# Fitting a nanobody to ribosomal protein uL23

A surface that mixes oily side chains, charges and exposed backbone poses a double problem: a binder must cover the nonpolar groups without leaving the polar ones stripped of water and unpaired. The target here, large ribosomal subunit protein uL23 from Planctomycetota, presented such a surface. Every structure and binding outcome below was computed, not measured.

Target sequence: MDYYQVIKRPLHSEKSVSDRDEANSYHFEVNKKVNKIQIKETIEKLFDVKVLDVRTMNRSGKKRKYRNKVFKTSGWKKAVVTLKEGDRIDLGY

Starting nanobody: EVQLVESGGGLVQAGESLRLSCAASGSIANAYAVGWYRQPPGKQREGVAAIYKTFGIMYAESVKGRFAISKANAKNTVYLQMNSLRPEDTAVYYCKVFIDGVNYWGQGTQVTVSS

This is the structural model for those sequences.
């Protein structure tokens, strides 16, 4: 898979900020088709860091209404990436 | 292989503006990321601003509202407009481009902001 298709976006929440500050862990939305190895390699190369751990979670889509139709948005995949002590991601977080 | 050359640094007084340019020797239209990083005296290099192909423009909190990054694909050039400069913005500024799985770095340009 192309590097450009692995990481979709950083996730910003109180939980993600807390994890960054307290556990050196960063939250991302990733392509549903990628595995932990691909996520690790992409993060390490893109941000020039060492990744110690990657956790992934599949999240279900949400119900939405549009013009009296109910549909479910696509589910998505979340990754939590823990970096080596001393390494950090400055941009994109 | 891509070569990057920064320009536009210099000595300015607090409150003034500078515009940095980063000329690339090859196409940056398909770069996954282009950005600016800086290394203040005696400190680690830190991110300033970046354009990511998949998730847009990101700024460090310390520069939001004062700095603006842009990219001119036709000129293979990345810009950083720095307004309302402060002494703490003093650093060597580096351009970075991530393309085809490789990070390319420029040699840096000095920016010094006096009070």
């Amino acid at each position: 898979m192309d590097y450009y298709q692995v990481i979709k976006r950083p996730l910003h929440s109180e939980k993600s900020v807390s994890d960054r500050d307290e556990a050196n862990s960063y939250h991302f939305e990733v392509n549903k088709k990628v595995n932990k190895i691909q996520i690790k390699e992409t993060i390490e190369k893109l941000f020039d860091v060492k990744v110690l751990d990657v956790r992934t979670m599949n999240r279900s889509g949400k119900k939405r209404k549009y013009r009296n139709k109910v549909f479910k948005t696509s589910g998505w995949k979340k990754a939590v990436v823990t970096l080596k002590e001393g390494d950090r991601i400055d941009l994109g977080y | 292989e891509v070569q990057l050359v920064e320009s536009g640094g210099g000595l300015v007084q607090a409150g003034e503006s500078l515009r940095l340019s980063c000329a690339a020797s090859g196409s940056i239209a398909n770069a996954y990321a282009v950005g600016w990083y800086r290394q203040p005296p005696g400190k680690q290099r830190e991110g300033v601003a970046a354009i990511y192909k998949t998730f847009g423009i990101m700024y460090a909190e310390s520069v939001k509202g004062r700095f603006a990054i842009s990219k001119a694909n036709a000129k293979n050039t990345v810009y950083l407009q720095m307004n309302s400069l402060r002494p703490e913005d003093t650093a060597v500024y580096y351009c970075k481009v991530f393309i085809d799985g490789v990070n390319y770095w420029g040699q840096g340009t000095q920016v010094t902001v006096s009070s």

Numbering runs sequentially along each chain, not by an antibody scheme. In the starting model, the binder's first recognition loop, CDR1, lay by target Tyr4; CDR2 reached target Ile7 through Pro10, Leu46 and Phe47; and CDR3 met the target's helical Lys45 and Leu46. All mutations were in the binder, and each mutant was built from and compared with the working design, the best at that point.

## Y59D

Tyr59 in CDR2 only grazed target Leu91. With Y59D engineered in, the target was predicted to find the binder an essentially unchanged partner. Aspartate also grazed Leu91, suggesting that the ring had added little, and binder Asn30 lost its hydrogen bond to target Tyr4. The mutation was not kept.

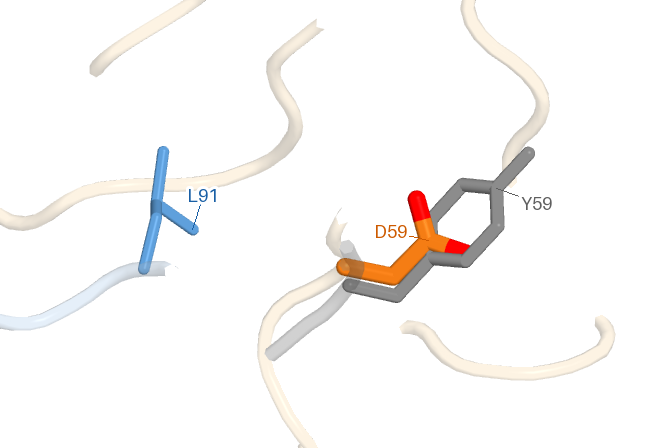
Y59D beside target Leu91, with the old side chain gray, the new one orange and the target blue. Throughout, dashed lines are the polar contacts of just the one model drawn; the discussion ignores those that don't recur across predictions.

## Y32L, K96I and G101Y

Tyr32 in CDR1 rested against target Tyr4 and Leu46 and hydrogen-bonded to the Ile7 backbone. In CDR3, Lys96 bonded to the target's Leu46 backbone, and Gly101 skimmed its Tyr3 and Lys45. Calculations indicated that these mutations strongly disfavored complex formation. No reliable binding arrangement emerged, perhaps because leucine and isoleucine side chains cannot form hydrogen bonds.

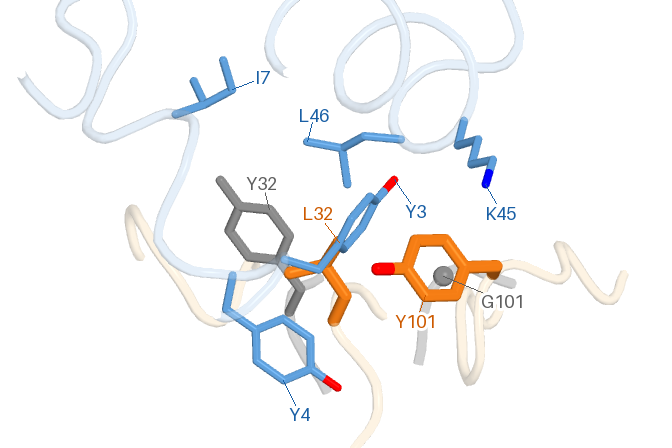
Y32L and G101Y with target Tyr3, Tyr4, Ile7, Lys45 and Leu46.

## Y32D, T54S and F98L

Like Tyr32, Thr54 in CDR2 bonded to the target's Ile7 backbone, while Phe98 in CDR3 covered target Lys45 and Leu46. With all three mutations, predicted affinity rose, and this mutant became the working design.

Asp32 met target Tyr3 and bonded to the Tyr4 backbone. Ser54 kept the Ile7 bond and touched target Tyr4, and Leu98 added target Tyr3 to its neighbors. Binder Tyr59 and Gly101 gained backbone hydrogen bonds to target Gly92 and Lys45, respectively, and binder Trp105 met target Asp48. Smaller side chains may have let the surfaces settle together, though no single mutation could be credited.

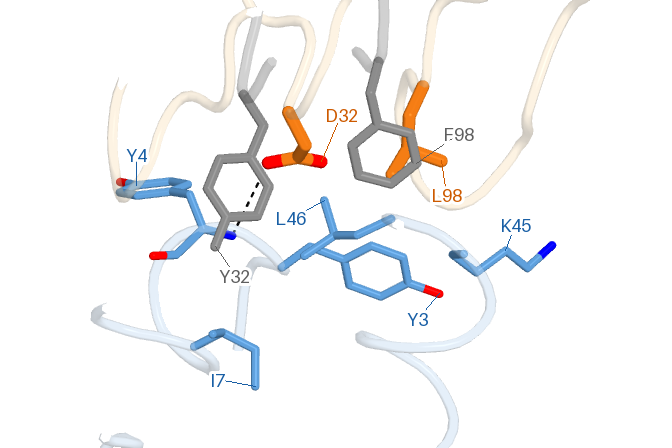
Y32D and F98L with target Tyr3, Tyr4, Ile7, Lys45 and Leu46.

## D32G, K96M and N103Y

Asp32 engaged target Tyr3 and Tyr4. Lys96 now bonded to the target's Lys45 and Leu46 backbone and formed a salt bridge with its Asp48, while Asn103 in CDR3 bonded to target Lys45 and Asp48. When modelled, the mutant greatly underperformed the working design and could not be placed with confidence. Dismantling this polar network was a plausible cause.

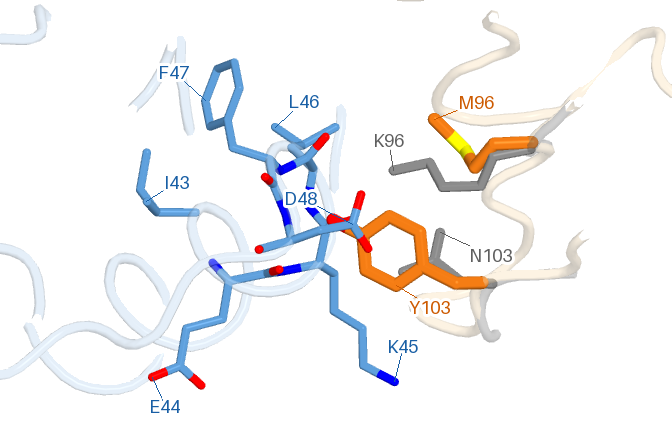
N103Y and K96M overlaid on the earlier design's pose, with target Ile43 through Asp48.

## Y52V

Tyr52 in CDR2 lay across target Leu46, Phe47 and Leu91. Against the target, Y52V made for a worse predicted binder. Valine only brushed Leu46 and was probably too short to span this hydrophobic patch. A new contact between binder Phe55 and target Phe28 did not compensate.

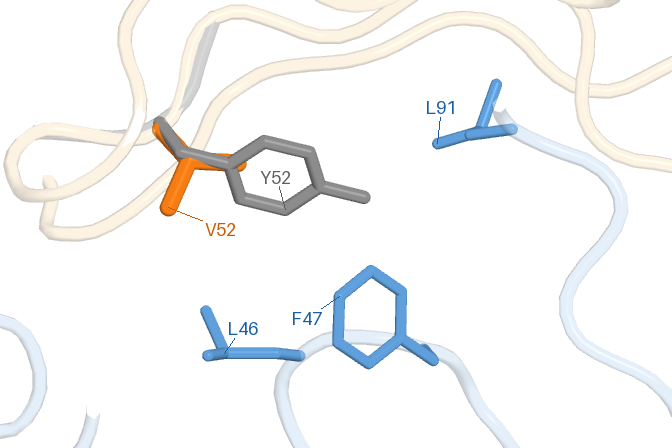
Y52V with target Leu46, Phe47 and Leu91.

## S54A, F55P and N103Q

Ser54 engaged target Tyr4 and Ile7, Phe55 in CDR2 covered target Lys8, Arg9, Pro10 and Phe47, and Asn103 bonded to target Lys45 and Asp48. Set against the working design, the mutant's computed binding was far inferior, with no dependable complex. The missing hydroxyl, the exchange of an aromatic ring for proline and the longer amide could each have contributed.

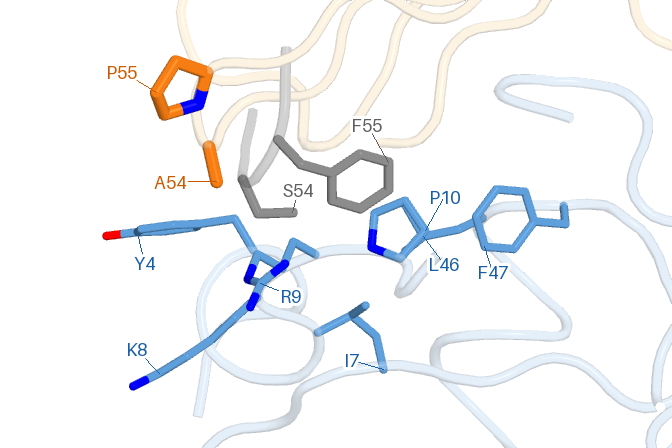
F55P and S54A overlaid on the earlier design's pose, with target Tyr4, Ile7 through Pro10, Leu46 and Phe47.

## G101P

Gly101 bonded through its backbone to target Lys45. With G101P built in, the target was expected to find the binder a looser partner. Proline only skimmed target Tyr3 and Lys45, although binder Asp100 gained contact with Tyr3. Proline lacks an amide hydrogen and restricts the backbone, either of which could explain the lost bond.

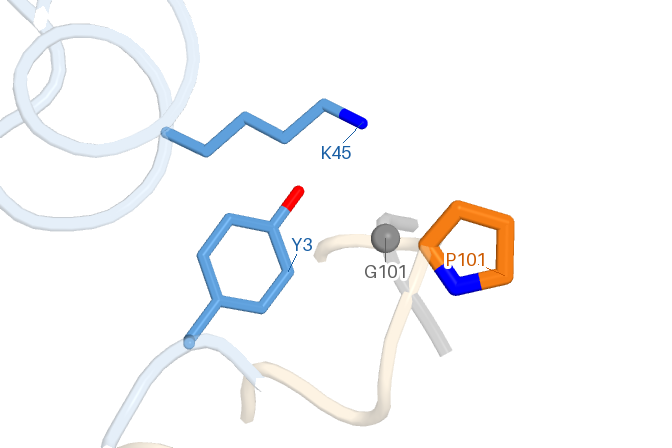
G101P with target Tyr3 and Lys45.

## D32Y, K53S and L98F

This mutant restored the starting residues in place of Asp32 and Leu98, both touching target Tyr3, and shortened CDR2's Lys53, which lay along target Tyr4. Calculations indicated that the combination disfavored complex formation. The restored rings made ample contact, but Ser53 scarcely reached Tyr4, binder Ser54 lost target Tyr4 and Ile7, and binder Phe55 lost target Phe47. The added bulk, the shorter residue 53 or both may have unseated CDR2.

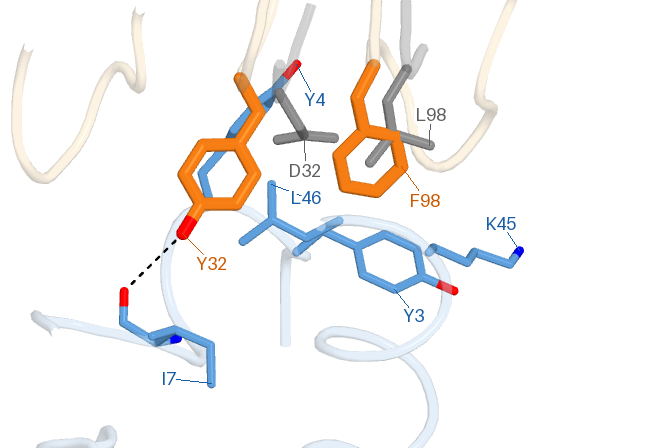
D32Y and L98F with target Tyr3, Tyr4, Ile7, Lys45 and Leu46.

## D32Q and F55L

Asp32 bonded to the target's Tyr4 backbone, and Phe55 spanned target Lys8 through Pro10 and Phe47. When the binder carried both mutations, predicted affinity fell sharply. Gln32 touched target Tyr3 but lacked the bond, Leu55 retained only target Arg9 and Phe47, and binder Met58 lost target Gly92. Both loops seemed to lose grip, in proportions this mutant could not separate.

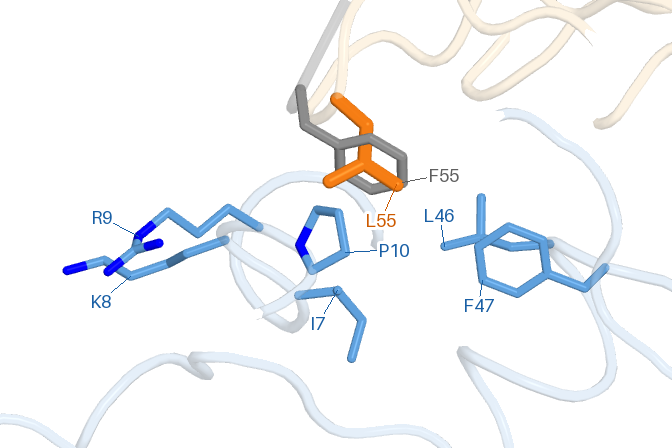
F55L with target Ile7 through Pro10, Leu46 and Phe47.

## K53S, S54I and N103S

Lys53 and Ser54 touched target Tyr4, Ser54 also bonded to target Ile7, and Asn103 bonded to target Lys45 and Asp48. On computational assessment, the mutant fell far short of the working design. Ser53 and Ile54 still met Tyr4, but those hydrogen bonds disappeared, as did the one between binder Tyr59 and target Gly92. Simple contact apparently could not replace polar pairing.

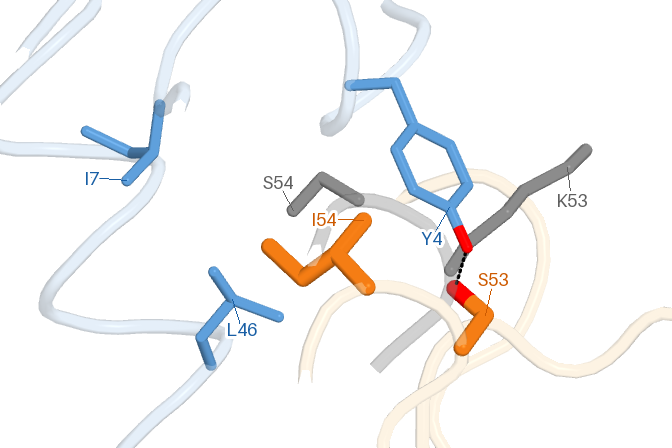
S54I and K53S with target Tyr4, Ile7 and Leu46.

## D32F, K96S and L98Y

Asp32 and Leu98 adjoined target Tyr3, and Lys96 held target Lys45, Leu46 and Asp48. These mutations made for a much worse predicted binder, whose position on the target was uncertain. The new rings may have crowded the interface, and serine lacked lysine's reach and charge.

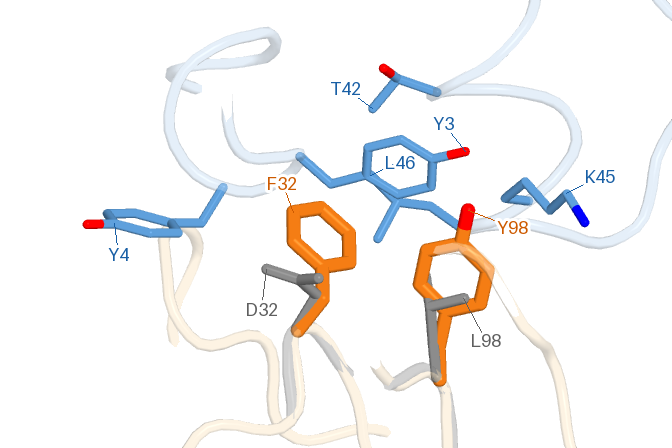
L98Y and D32F overlaid on the earlier design's pose, with target Tyr3, Tyr4, Thr42, Lys45 and Leu46.

## A50G and Y52M

Ala50 in CDR2 lightly touched target Leu91, while Tyr52 covered target Leu46, Phe47 and Leu91. Compared with the working design, the mutant's modelled binding was inferior. Gly50 remained marginal, Met52 kept only Phe47, and binder Met58 lost target Gly92. As with valine, the missing ring was a likely cause, although glycine might also have loosened the loop.

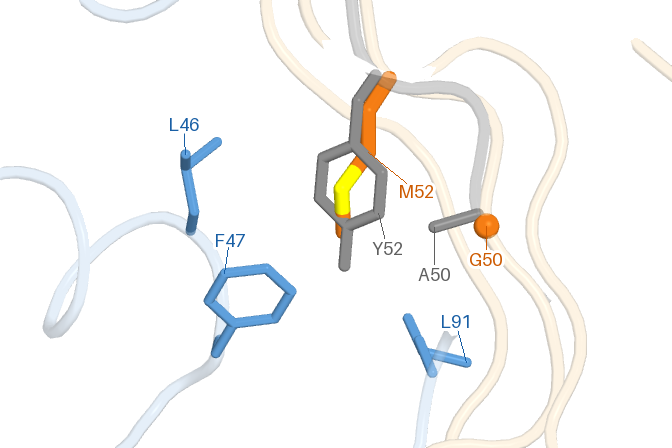
Y52M and A50G with target Leu46, Phe47 and Leu91.

## K53R

Lys53 lay along target Tyr4. With K53R engineered in, the target was predicted to find the binder a tighter partner, and the mutation joined the working design. Arginine touched the same residue, so the contacts did not explain the gain. Its flat guanidinium group may have suited the aromatic ring better.

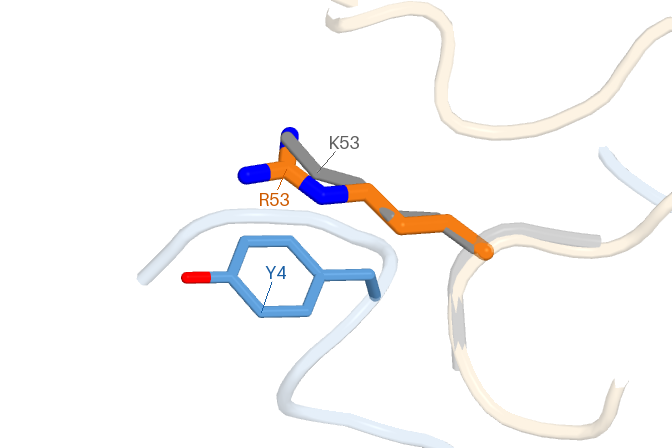
K53R with target Tyr4.

## Y52F and G101R

Tyr52 covered target Leu46, Phe47 and Leu91, and Gly101 bonded to target Lys45. Calculations indicated that the pair favored complex formation, and both mutations were carried forward. Phe52 preserved the ring's contacts, suggesting that the hydroxyl was dispensable. Arg101 kept the backbone bond, met target Tyr3 and bonded to the target's Met1 backbone. Either mutation could have supplied the gain.

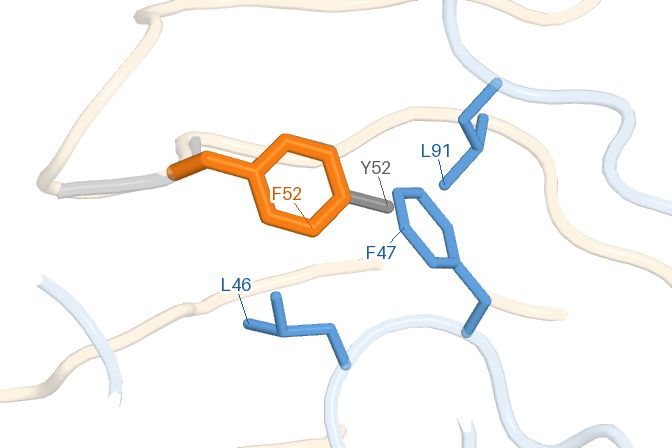
Y52F with target Leu46, Phe47 and Leu91.

## K96L

Lys96 bonded to the target's Lys45 and Leu46 backbone and paired with its Asp48. With K96L alone, predicted affinity dropped steeply, and no trustworthy complex was found. The end of a helix exposes carbonyl oxygens, and here lysine's ammonium group probably satisfied them along with the nearby carboxylate. This agreed with the large losses in every earlier mutant lacking Lys96.

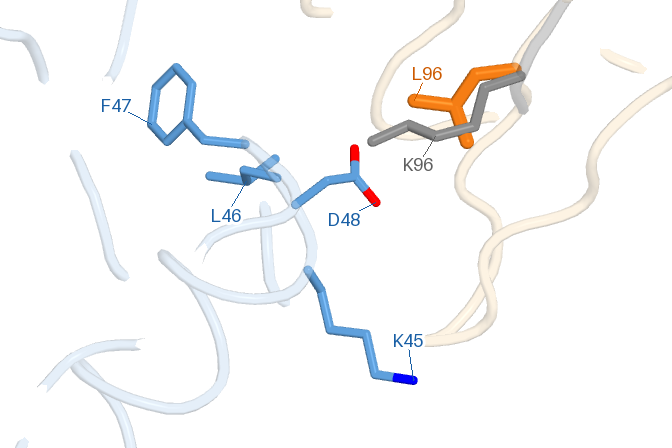
K96L overlaid on the earlier design's pose, with target Lys45 through Asp48.

## M58N and L98R

Met58 in CDR2 nestled against target Pro10, Leu91 and Gly92, and Leu98 against target Tyr3, Lys45 and Leu46. In the models, this mutant performed far below the working design and had no well-defined placement. Both mutations put polar groups at largely nonpolar contacts, and arginine may also have been repelled by target Lys45.

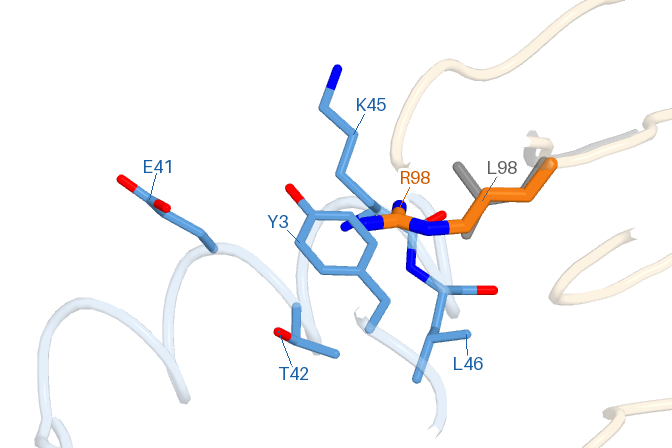
L98R overlaid on the earlier design's pose, with target Tyr3, Glu41, Thr42, Lys45 and Leu46.

## R101S

Arg101 engaged target Met1, Tyr3 and Lys45. R101S made for a binder of about the same predicted strength, so arginine stayed. Serine kept the Tyr3 contact and the backbone bond to Lys45, implying that neither the charge nor the Met1 bond mattered much.

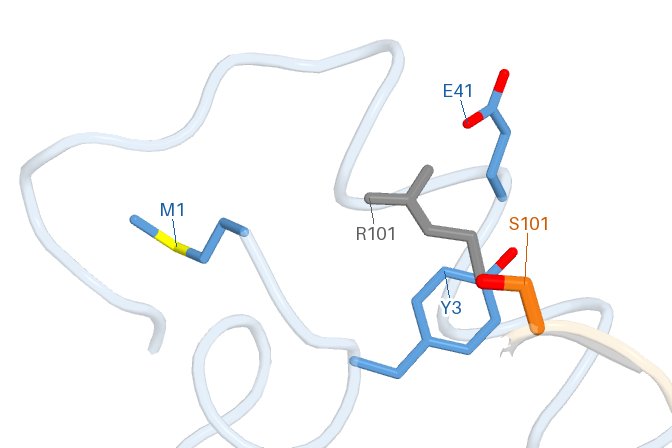
R101S with target Met1, Tyr3 and Glu41.

## N103D

Asn103 bonded to the target's Lys45 backbone. Set against the working design, the mutant's predicted binding was far inferior, and its docking was unresolved. Aspartate resembles asparagine in shape, but its charged side chain cannot donate a hydrogen bond and was probably repelled by target Asp48.

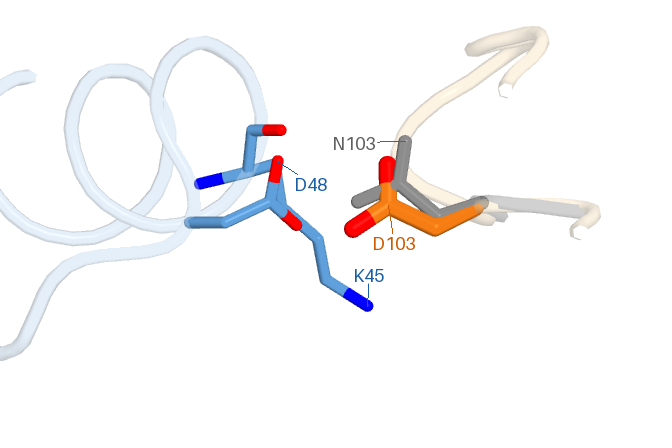
N103D overlaid on the earlier design's pose, with target Lys45 and Asp48.

## The final design and the target's preferences

The best design carried Y32D, Y52F, K53R, T54S, F98L and G101R. Its interface was modelled with confidence, and its predicted binding was far better than the start's.

Final sequence: EVQLVESGGGLVQAGESLRLSCAASGSIANADAVGWYRQPPGKQREGVAAIFRSFGIMYAESVKGRFAISKANAKNTVYLQMNSLRPEDTAVYYCKVLIDRVNYWGQGTQVTVSS

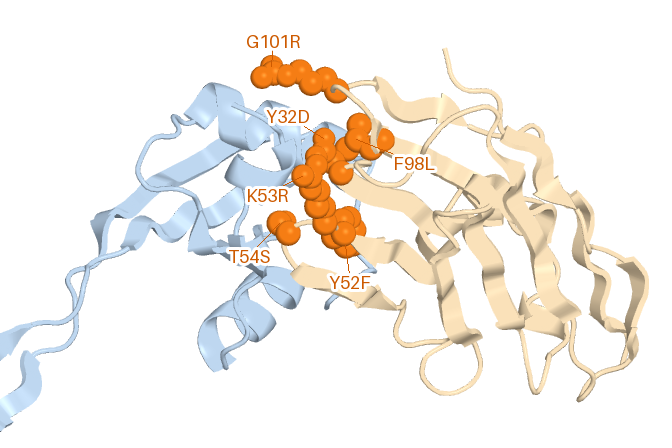
The final complex, with the target pale blue, the binder pale orange and side chains that differ from the start as orange spheres.

The predictions favored a polar anchor at the end of the target's helix: binder Lys96 and Asn103 as hydrogen-bond donors to the backbone, with the lysine also pairing with target Asp48. Beside it, they favored an aromatic ring at binder position 52, across target Leu46, Phe47 and Leu91, and arginine at 53, against target Tyr4. The framework added untested contacts, Tyr37 and Trp105 with target Asp48 and Glu46 with target Arg88.

With less certainty, because these positions changed only in combination, the predictions favored compact, polar Asp32 and Ser54 and hydrophobic Phe55, Met58 and Leu98 in the binder. Position 59 tolerated aspartate, and 101 accepted serine as readily as arginine. The models argued against removing Lys96, placing an acid at 103, losing the ring at 52 or putting proline at 101 and, more tentatively, against bulky rings at both 32 and 98 or polar groups at 58 and 98.